Researcher: A tryptophan on a helix, beside a beta strand, marks this site on the anti-sigma factor antagonist from Saccharomonospora viridis.

The target is: MILARVTGELDLLSTPVLQQWIAQHAPRSRSQGFVLDMRDVDFFSAAGLGVLTELADHAAHHGVPWALVADTRIVLRPLYVTGLEQRLPPYRSVVDALDAVRDSVHAA

The starting nanobody, numbered sequentially along its chain, is: QVQLQESGGGLEQAGDSLRLSCAASGLTFSNYAVGWFRQAPGKEREFVAYITSSGIISYYTNSVKGRFTISRDNAKNTVYLQMNSLKPEDTAVYYCARGRGPLGRFEPSDVAYWGQGTQVTVSS

Co-folded model of the target and the binder:
Amino acid sequence: MILARVTGELDLLSTPVLQQWIAQHAPRSRSQGFVLDMRDVDFFSAAGLGVLTELADHAAHHGVPWALVADTRIVLRPLYVTGLEQRLPPYRSVVDALDAVRDSVHAA
Amino acid sequence: QVQLQESGGGLEQAGDSLRLSCAASGLTFSNYAVGWFRQAPGKEREFVAYITSSGIISYYTNSVKGRFTISRDNAKNTVYLQMNSLKPEDTAVYYCARGRGPLGRFEPSDVAYWGQGTQVTVSS
């Protein structure tokens, strides 16, 4: 299981790095799962939401369990305003997210 | 001459913090992922952490459970590993690793350059 932390700005210019990271690691994590921690993101655009949606779709397609950690208004407000928190439920702590992913790996 | 030099290892008590540094000479970190692996006695070298060339993503093995933070300082061509809430199972030789591209991979065979290693010992 891998814990990934995103820091800084998630916008049109920076999201390709996250997309590439997802493409490289998400298909390989089926038996392990991963956690994406966004608590240190300080700018989060529609491009960032798009990448998270792609991640969720890709993970579901490959049966890879994952969880999002977010506790700042910068990330939470866009999720709630768009209704995406229902698809992408944010955990407030890394420990809770790790437990959720571990439980999903065991149930599969 | 290409060299990766780790520093900051030592003997600590459980619960303490320690910061490792890795400085490069003769090569640049700026376009590459840089990370840390560790090797406990009698075990294989294992991935601990990487930070991407851009610095936007840092990623870690589960066993460190958010206790470790990797960072980079491009002006100093240096990467750091902040290790908090140390546990006896963190006892190992820690190796700096530079990847082959902007993203690091988990296998030791994917690493382009290794440091000499620095010992971290955590007693209960």

Modeller: Every structure and binding effect discussed here is a computed prediction, not a measurement.

Researcher: The first step changes binder isoleucine 57 to aspartate in the CDR2 loop and phenylalanine 106 to arginine in CDR3. Ile57 lies against target Val17, Leu18 and Trp21, and Phe106 against target Ile2 and His25. What happens?

Modeller: It ranks worse than the start, with no reliable placement. Charges probably suit these largely nonpolar contacts poorly, though neither substitution is isolated.

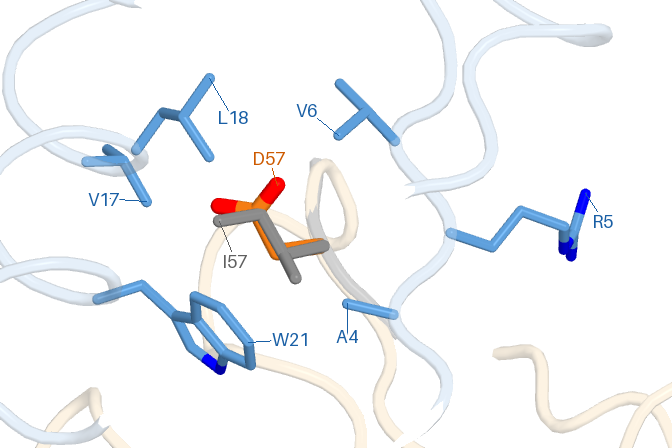
Isoleucine 57 to aspartate, overlaid on the earlier pose, with the old side chain gray, the new orange, and target residues including Leu18 and Trp21 blue. Dashes in these pictures mark polar contacts in a single prediction; the text counts only contacts that most of the models share.

Researcher: And isoleucine 57 to phenylalanine alone, at that same helix patch?

Modeller: Computed binding goes down, and the pose is uncertain. Being hydrophobic seems insufficient here; shape may matter too.

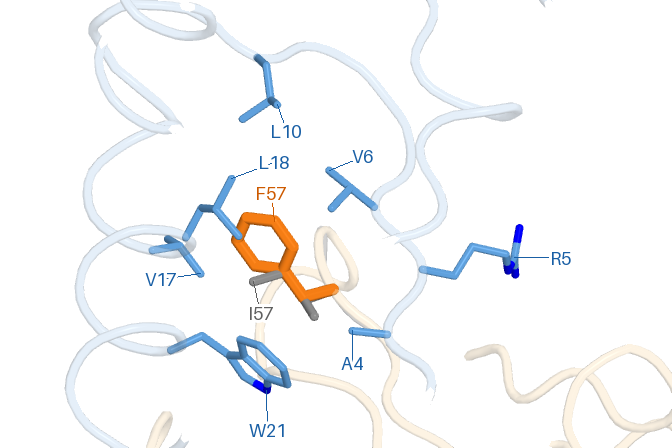
Isoleucine 57 to phenylalanine, overlaid near target Val17, Leu18 and Trp21.

Researcher: What about isoleucine 56 to glycine? This CDR2 residue touches target Ser14 and shares a backbone hydrogen bond with Thr7.

Modeller: The variant is inferior by the score and cannot be placed reliably. Glycine removes the side chain and may loosen the bonded backbone.

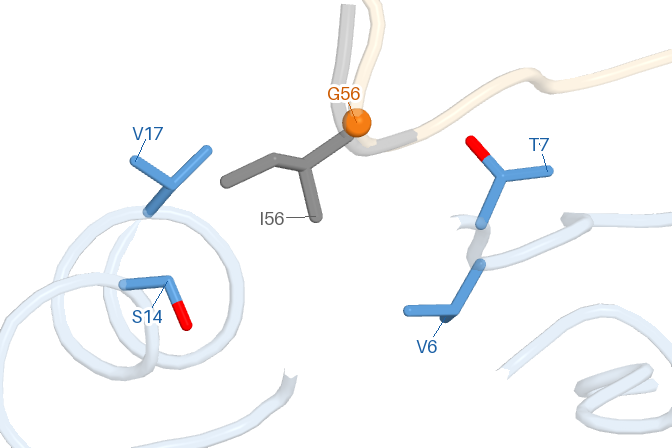
Isoleucine 56 to glycine, overlaid near target Thr7 and Ser14.

Researcher: Next come threonine 52 to isoleucine and leucine 103 to isoleucine. In CDR2, Thr52 grazes target Val17; in CDR3, Leu103 meets target Gln20 and Gln24.

Modeller: This ranks better and becomes the running best. Ile103 adds target Trp21 and His25, Ile52 brushes Val17 and Trp21, and binder Ile56 gains Val17. Fuller coverage of the helix may explain it, but the credit belongs to the pair.

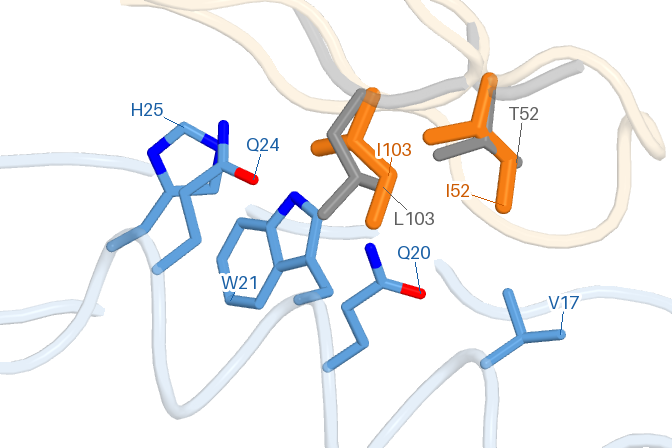
Leucine 103 to isoleucine and threonine 52 to isoleucine, with target Val17, Trp21 and Gln24.

Researcher: Within CDR3, take proline 102 to aspartate, isoleucine 103 to glycine, glycine 104 to proline and glutamate 107 to aspartate. Ile103 covers the target helix and Gly104's backbone bonds to its His25; the others lack steady contacts.

Modeller: Computed binding goes down sharply, leaving no dependable pose. Lost packing and an altered loop shape are plausible causes.

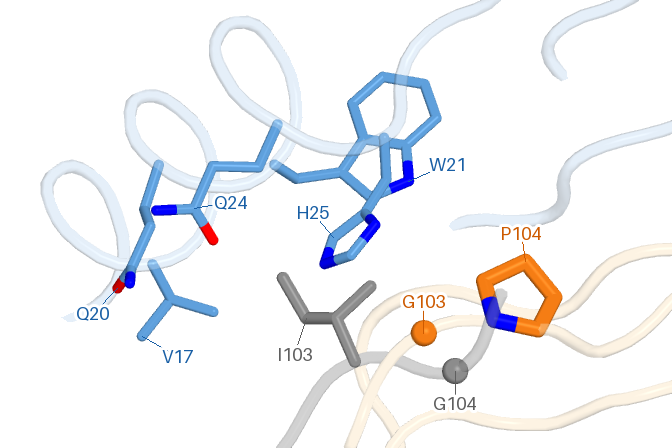
Isoleucine 103 to glycine and glycine 104 to proline, with target Trp21, Gln24 and His25.

Researcher: How about isoleucine 57 to tryptophan with isoleucine 103 to tryptophan? Both isoleucines touch target Trp21.

Modeller: That ranks far worse, and its placement is unresolved. The large rings may crowd the helix.

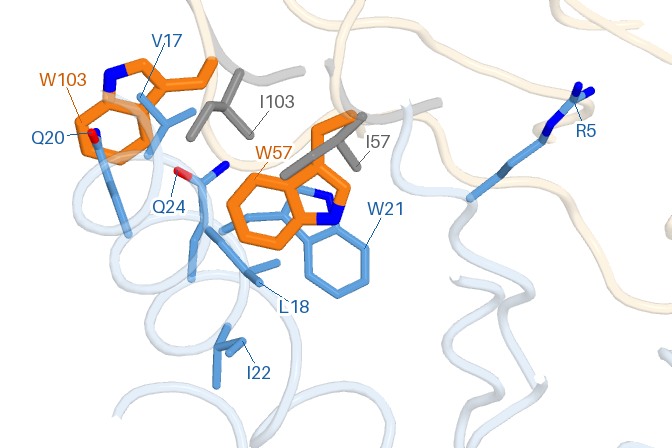
Isoleucines 57 and 103 to tryptophan, overlaid near target Leu18, Trp21 and Gln24.

Researcher: Consider tyrosine 59 to aspartate, isoleucine 103 to valine, glycine 104 to lysine and arginine 105 to tyrosine. CDR2's Tyr59 contacts target Ala4, Trp21 and His25, Ile103 and Gly104 meet the helix, and Arg105 lies near the like charge of target Arg28.

Modeller: It is far inferior by the score, without a trustworthy structure. Losing the ring that spans strand and helix may contribute.

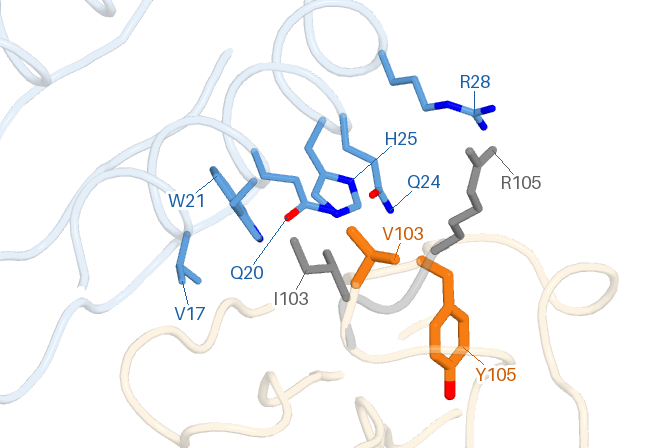
Isoleucine 103 to valine and arginine 105 to tyrosine, overlaid near target Trp21 and Arg28.

Researcher: What does phenylalanine 106 to isoleucine do? The ring rests on target Ile2 and His25.

Modeller: Computed binding goes up, making this the running best. Ile106 only skims those residues, but hydrogen bonds appear from binder Tyr59 to target His25 and from binder Gly104's backbone to target Gln24. The smaller side chain may let its neighbours settle.

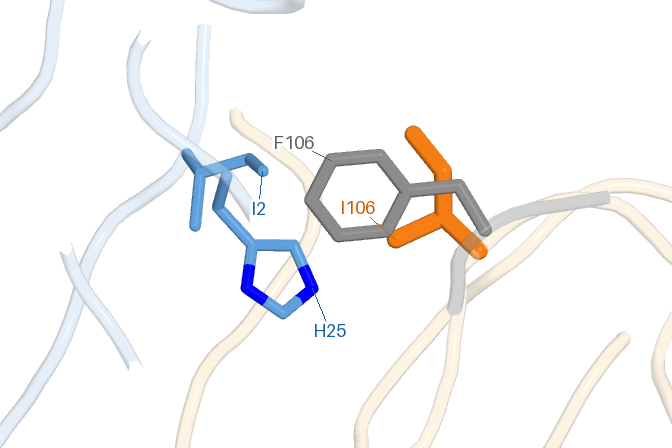
Phenylalanine 106 to isoleucine, with target Ile2 and His25.

Researcher: Now serine 54 to alanine, isoleucine 56 to phenylalanine, tyrosine 59 to histidine and glutamate 107 to alanine. Ser54 grazes target Val17, and Glu107 target Arg28. Ile56 meets target Thr7, Ser14 and Val17, while Tyr59 spans Ile2, Ala4, Trp21 and His25.

Modeller: The combination ranks far worse. No pose is convincing, so disturbed packing at binder positions 56 and 59 is only a guess.

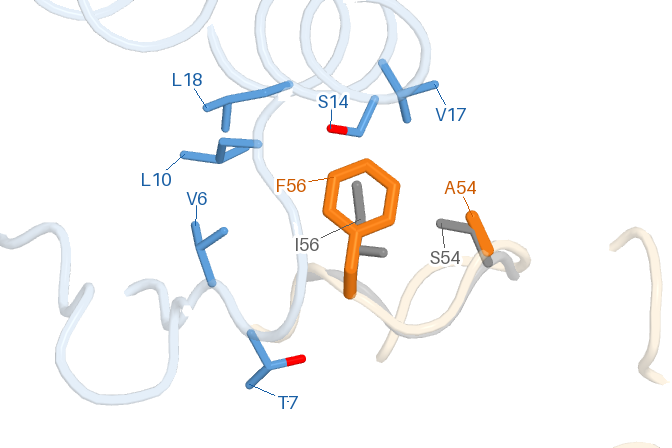
Isoleucine 56 to phenylalanine and serine 54 to alanine, with target Thr7, Ser14 and Val17.

Researcher: And glycine 55 to arginine with tyrosine 59 to leucine? Gly55 just reaches target Thr7, and Tyr59 has its bond to target His25.

Modeller: Computed binding goes down steeply. Arg55's backbone bonds to Thr7, and Leu59 keeps target Ile2, Ala4 and Trp21 but loses His25. Binder residues 103 to 105 also lose contacts with target Gln24, suggesting that the tyrosine helps support CDR3.

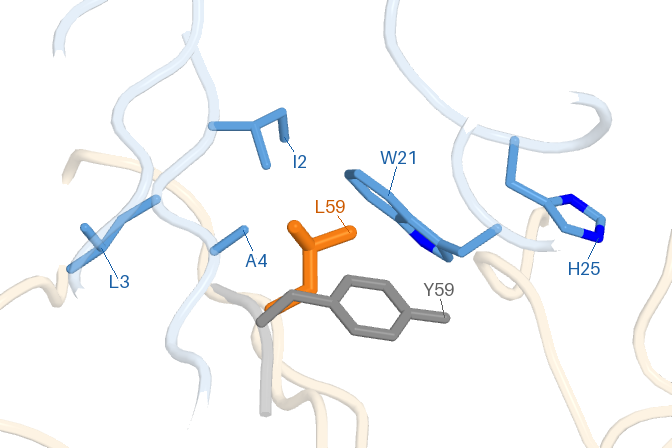
Tyrosine 59 to leucine, with target Ile2, Ala4, Trp21 and His25.

Researcher: What of glycine 55 to leucine, beside target Thr7, with isoleucine 57 to leucine, against target Val17, Leu18 and Trp21?

Modeller: It ranks worse. Leu57 retains only Trp21, binder Ile56 loses target Ser14, and Tyr59 loses target Ile2 and the His25 bond. Leu55's backbone bonds to Thr7, and binder Phe47, Ile52 and Ile103 gain Ile2, Val17 and His25 respectively, apparently without compensating.

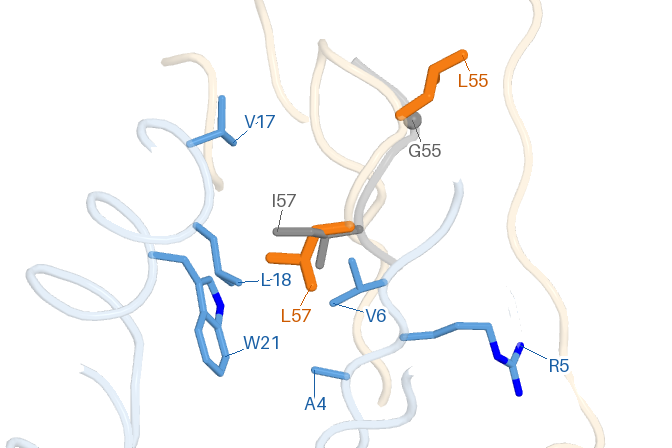
Isoleucine 57 to leucine and glycine 55 to leucine, with target Val17, Leu18 and Trp21.

Researcher: Take glycine 104 to lysine and arginine 105 to tyrosine by themselves. Gly104's backbone bonds to target Gln24 and His25; Arg105 leans on Gln24, near Arg28.

Modeller: The pair is far inferior by the score, with no settled pose. Any relief of charge repulsion seems outweighed, perhaps because the turn needs glycine's flexibility.

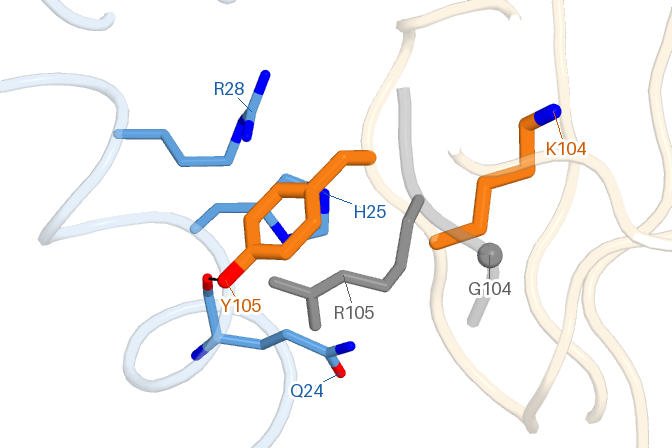
Arginine 105 to tyrosine and glycine 104 to lysine, with target Gln24, His25 and Arg28.

Researcher: Next are isoleucine 56 to methionine, isoleucine 57 to aspartate, isoleucine 103 to glutamine and isoleucine 106 to asparagine. The first three line the target helix; Ile106 skims target Ile2 and His25.

Modeller: This ranks far worse, and its contacts are uncertain. Polar replacements probably weaken the hydrophobic face.

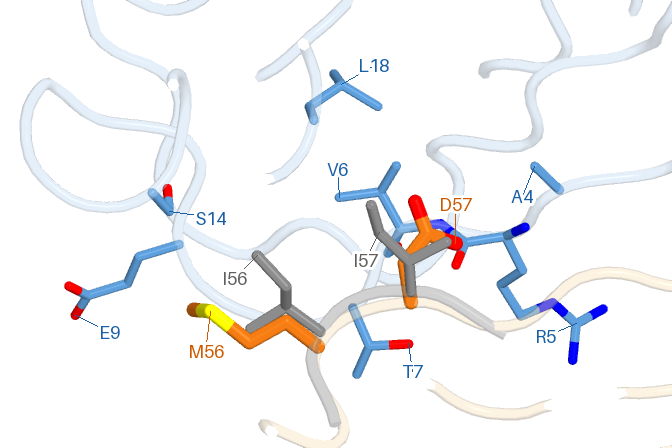
Isoleucine 56 to methionine and isoleucine 57 to aspartate, overlaid near target Thr7, Ser14 and Leu18.

Researcher: Then phenylalanine 29 to leucine, serine 58 to aspartate, isoleucine 103 to leucine and proline 108 to glutamate. CDR2's Ser58 pairs backbones with target Arg5, and Ile103 touches target Gln20, Trp21 and Gln24. Phe29 in CDR1 and Pro108 in CDR3 make no lasting contact.

Modeller: Superior by the score, this becomes the running best. Asp58 keeps the backbone bond and adds packing and a salt bridge with Arg5. Leu103 holds the same partners, while Leu29 and Glu108 still lack steady ones. The charge pair is the likeliest reason, though it is not isolated.

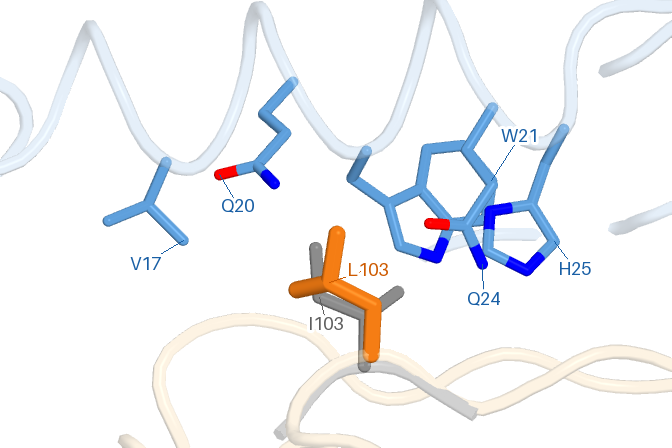
Isoleucine 103 to leucine, with target Gln20, Trp21 and Gln24.

Researcher: What follows from isoleucine 56 to valine and aspartate 58 to asparagine? Ile56 touches target Ser14 and Val17, and Asp58 pairs with target Arg5.

Modeller: Computed binding goes down greatly, with no clear placement. Neutral asparagine cannot form the salt bridge and valine has less reach; either could matter.

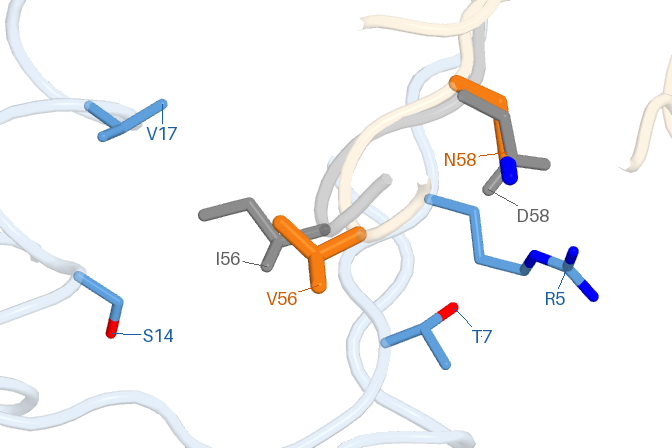
Isoleucine 56 to valine and aspartate 58 to asparagine, overlaid near target Arg5, Ser14 and Val17.

Researcher: And isoleucine 57 to valine with tyrosine 59 to threonine? Ile57 contacts target Leu18 and Trp21, while Tyr59 bridges strand and helix.

Modeller: That ranks far worse and yields no reliable pose. The shorter side chains may leave gaps around Trp21.

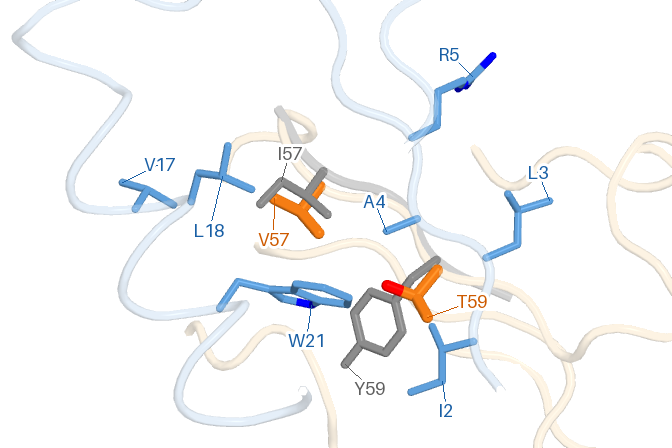
Tyrosine 59 to threonine and isoleucine 57 to valine, overlaid near target Ala4, Leu18 and Trp21.

Researcher: How do leucine 103 to phenylalanine and isoleucine 106 to threonine fare? Leu103 rests on target Gln20, Trp21 and Gln24, and Ile106 on target Ile2.

Modeller: By the score, they are far inferior. Phe103 keeps those partners, Thr106 only grazes Ile2, and binder Arg105 loses Gln24. These modest changes do not fully explain so large a drop.

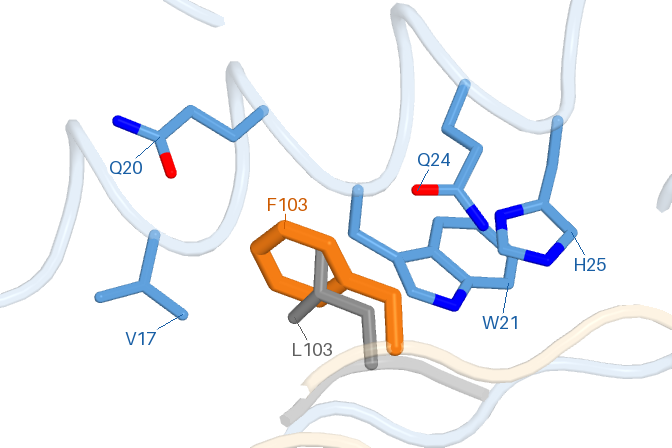
Leucine 103 to phenylalanine, with target Gln20, Trp21 and Gln24.

Researcher: What about isoleucine 56 to glutamine, against target Ser14 and Val17, with leucine 103 to arginine, against target Trp21 and its neighbours?

Modeller: It ranks far worse, with the pose in doubt. Polar groups probably replace the nonpolar packing poorly.

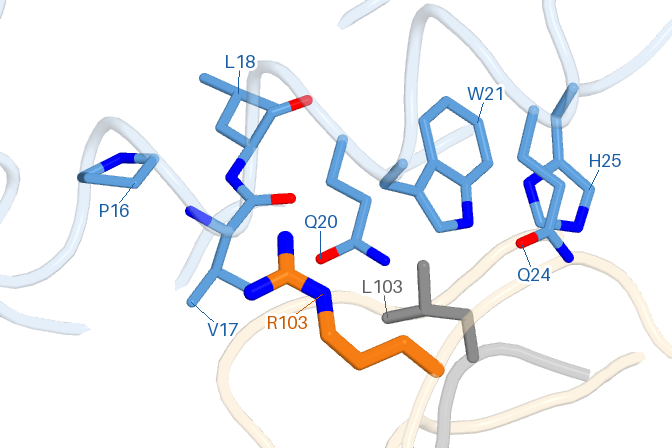
Leucine 103 to arginine, overlaid near target Gln20, Trp21 and Gln24.

Researcher: Which design is best overall?

Modeller: The one carrying Leu29, Ile52, Asp58, Ile106 and Glu108, with position 103 back at leucine. It ranks far better than the start, and its predicted interface is moderately confident.

Its sequence is: QVQLQESGGGLEQAGDSLRLSCAASGLTLSNYAVGWFRQAPGKEREFVAYIISSGIIDYYTNSVKGRFTISRDNAKNTVYLQMNSLKPEDTAVYYCARGRGPLGRIEESDVAYWGQGTQVTVSS

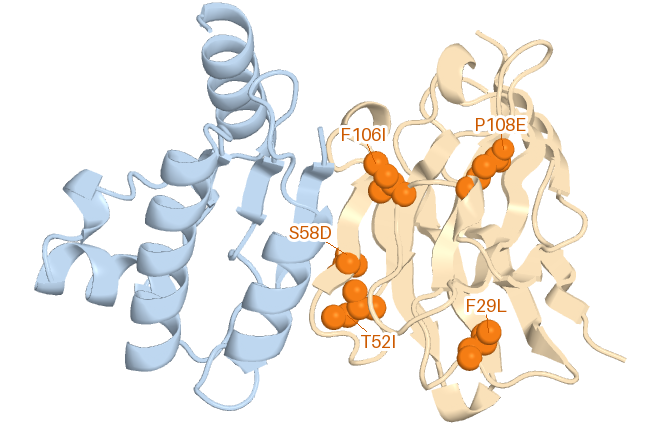
The final complex, with the target pale blue, the binder pale orange and side chains differing from the start as orange spheres.

Researcher: What does this target want from a binder?

Modeller: The predictions favor backbone pairing from binder positions 56, 58, 60 and 62 to target Thr7, Arg5, Leu3 and Met1, with an acidic side chain at 58. Against the target helix, they favor binder Ile56 and Ile57, leucine or isoleucine at 103, and Tyr59 and Gly104 bonding to target His25. Beside target Ile2, isoleucine is preferred to phenylalanine at 106.

They disfavor glycine at 56, aromatic or charged side chains at 57 and 103, and replacing Tyr59 or Gly104, although most of that evidence comes from combined substitutions.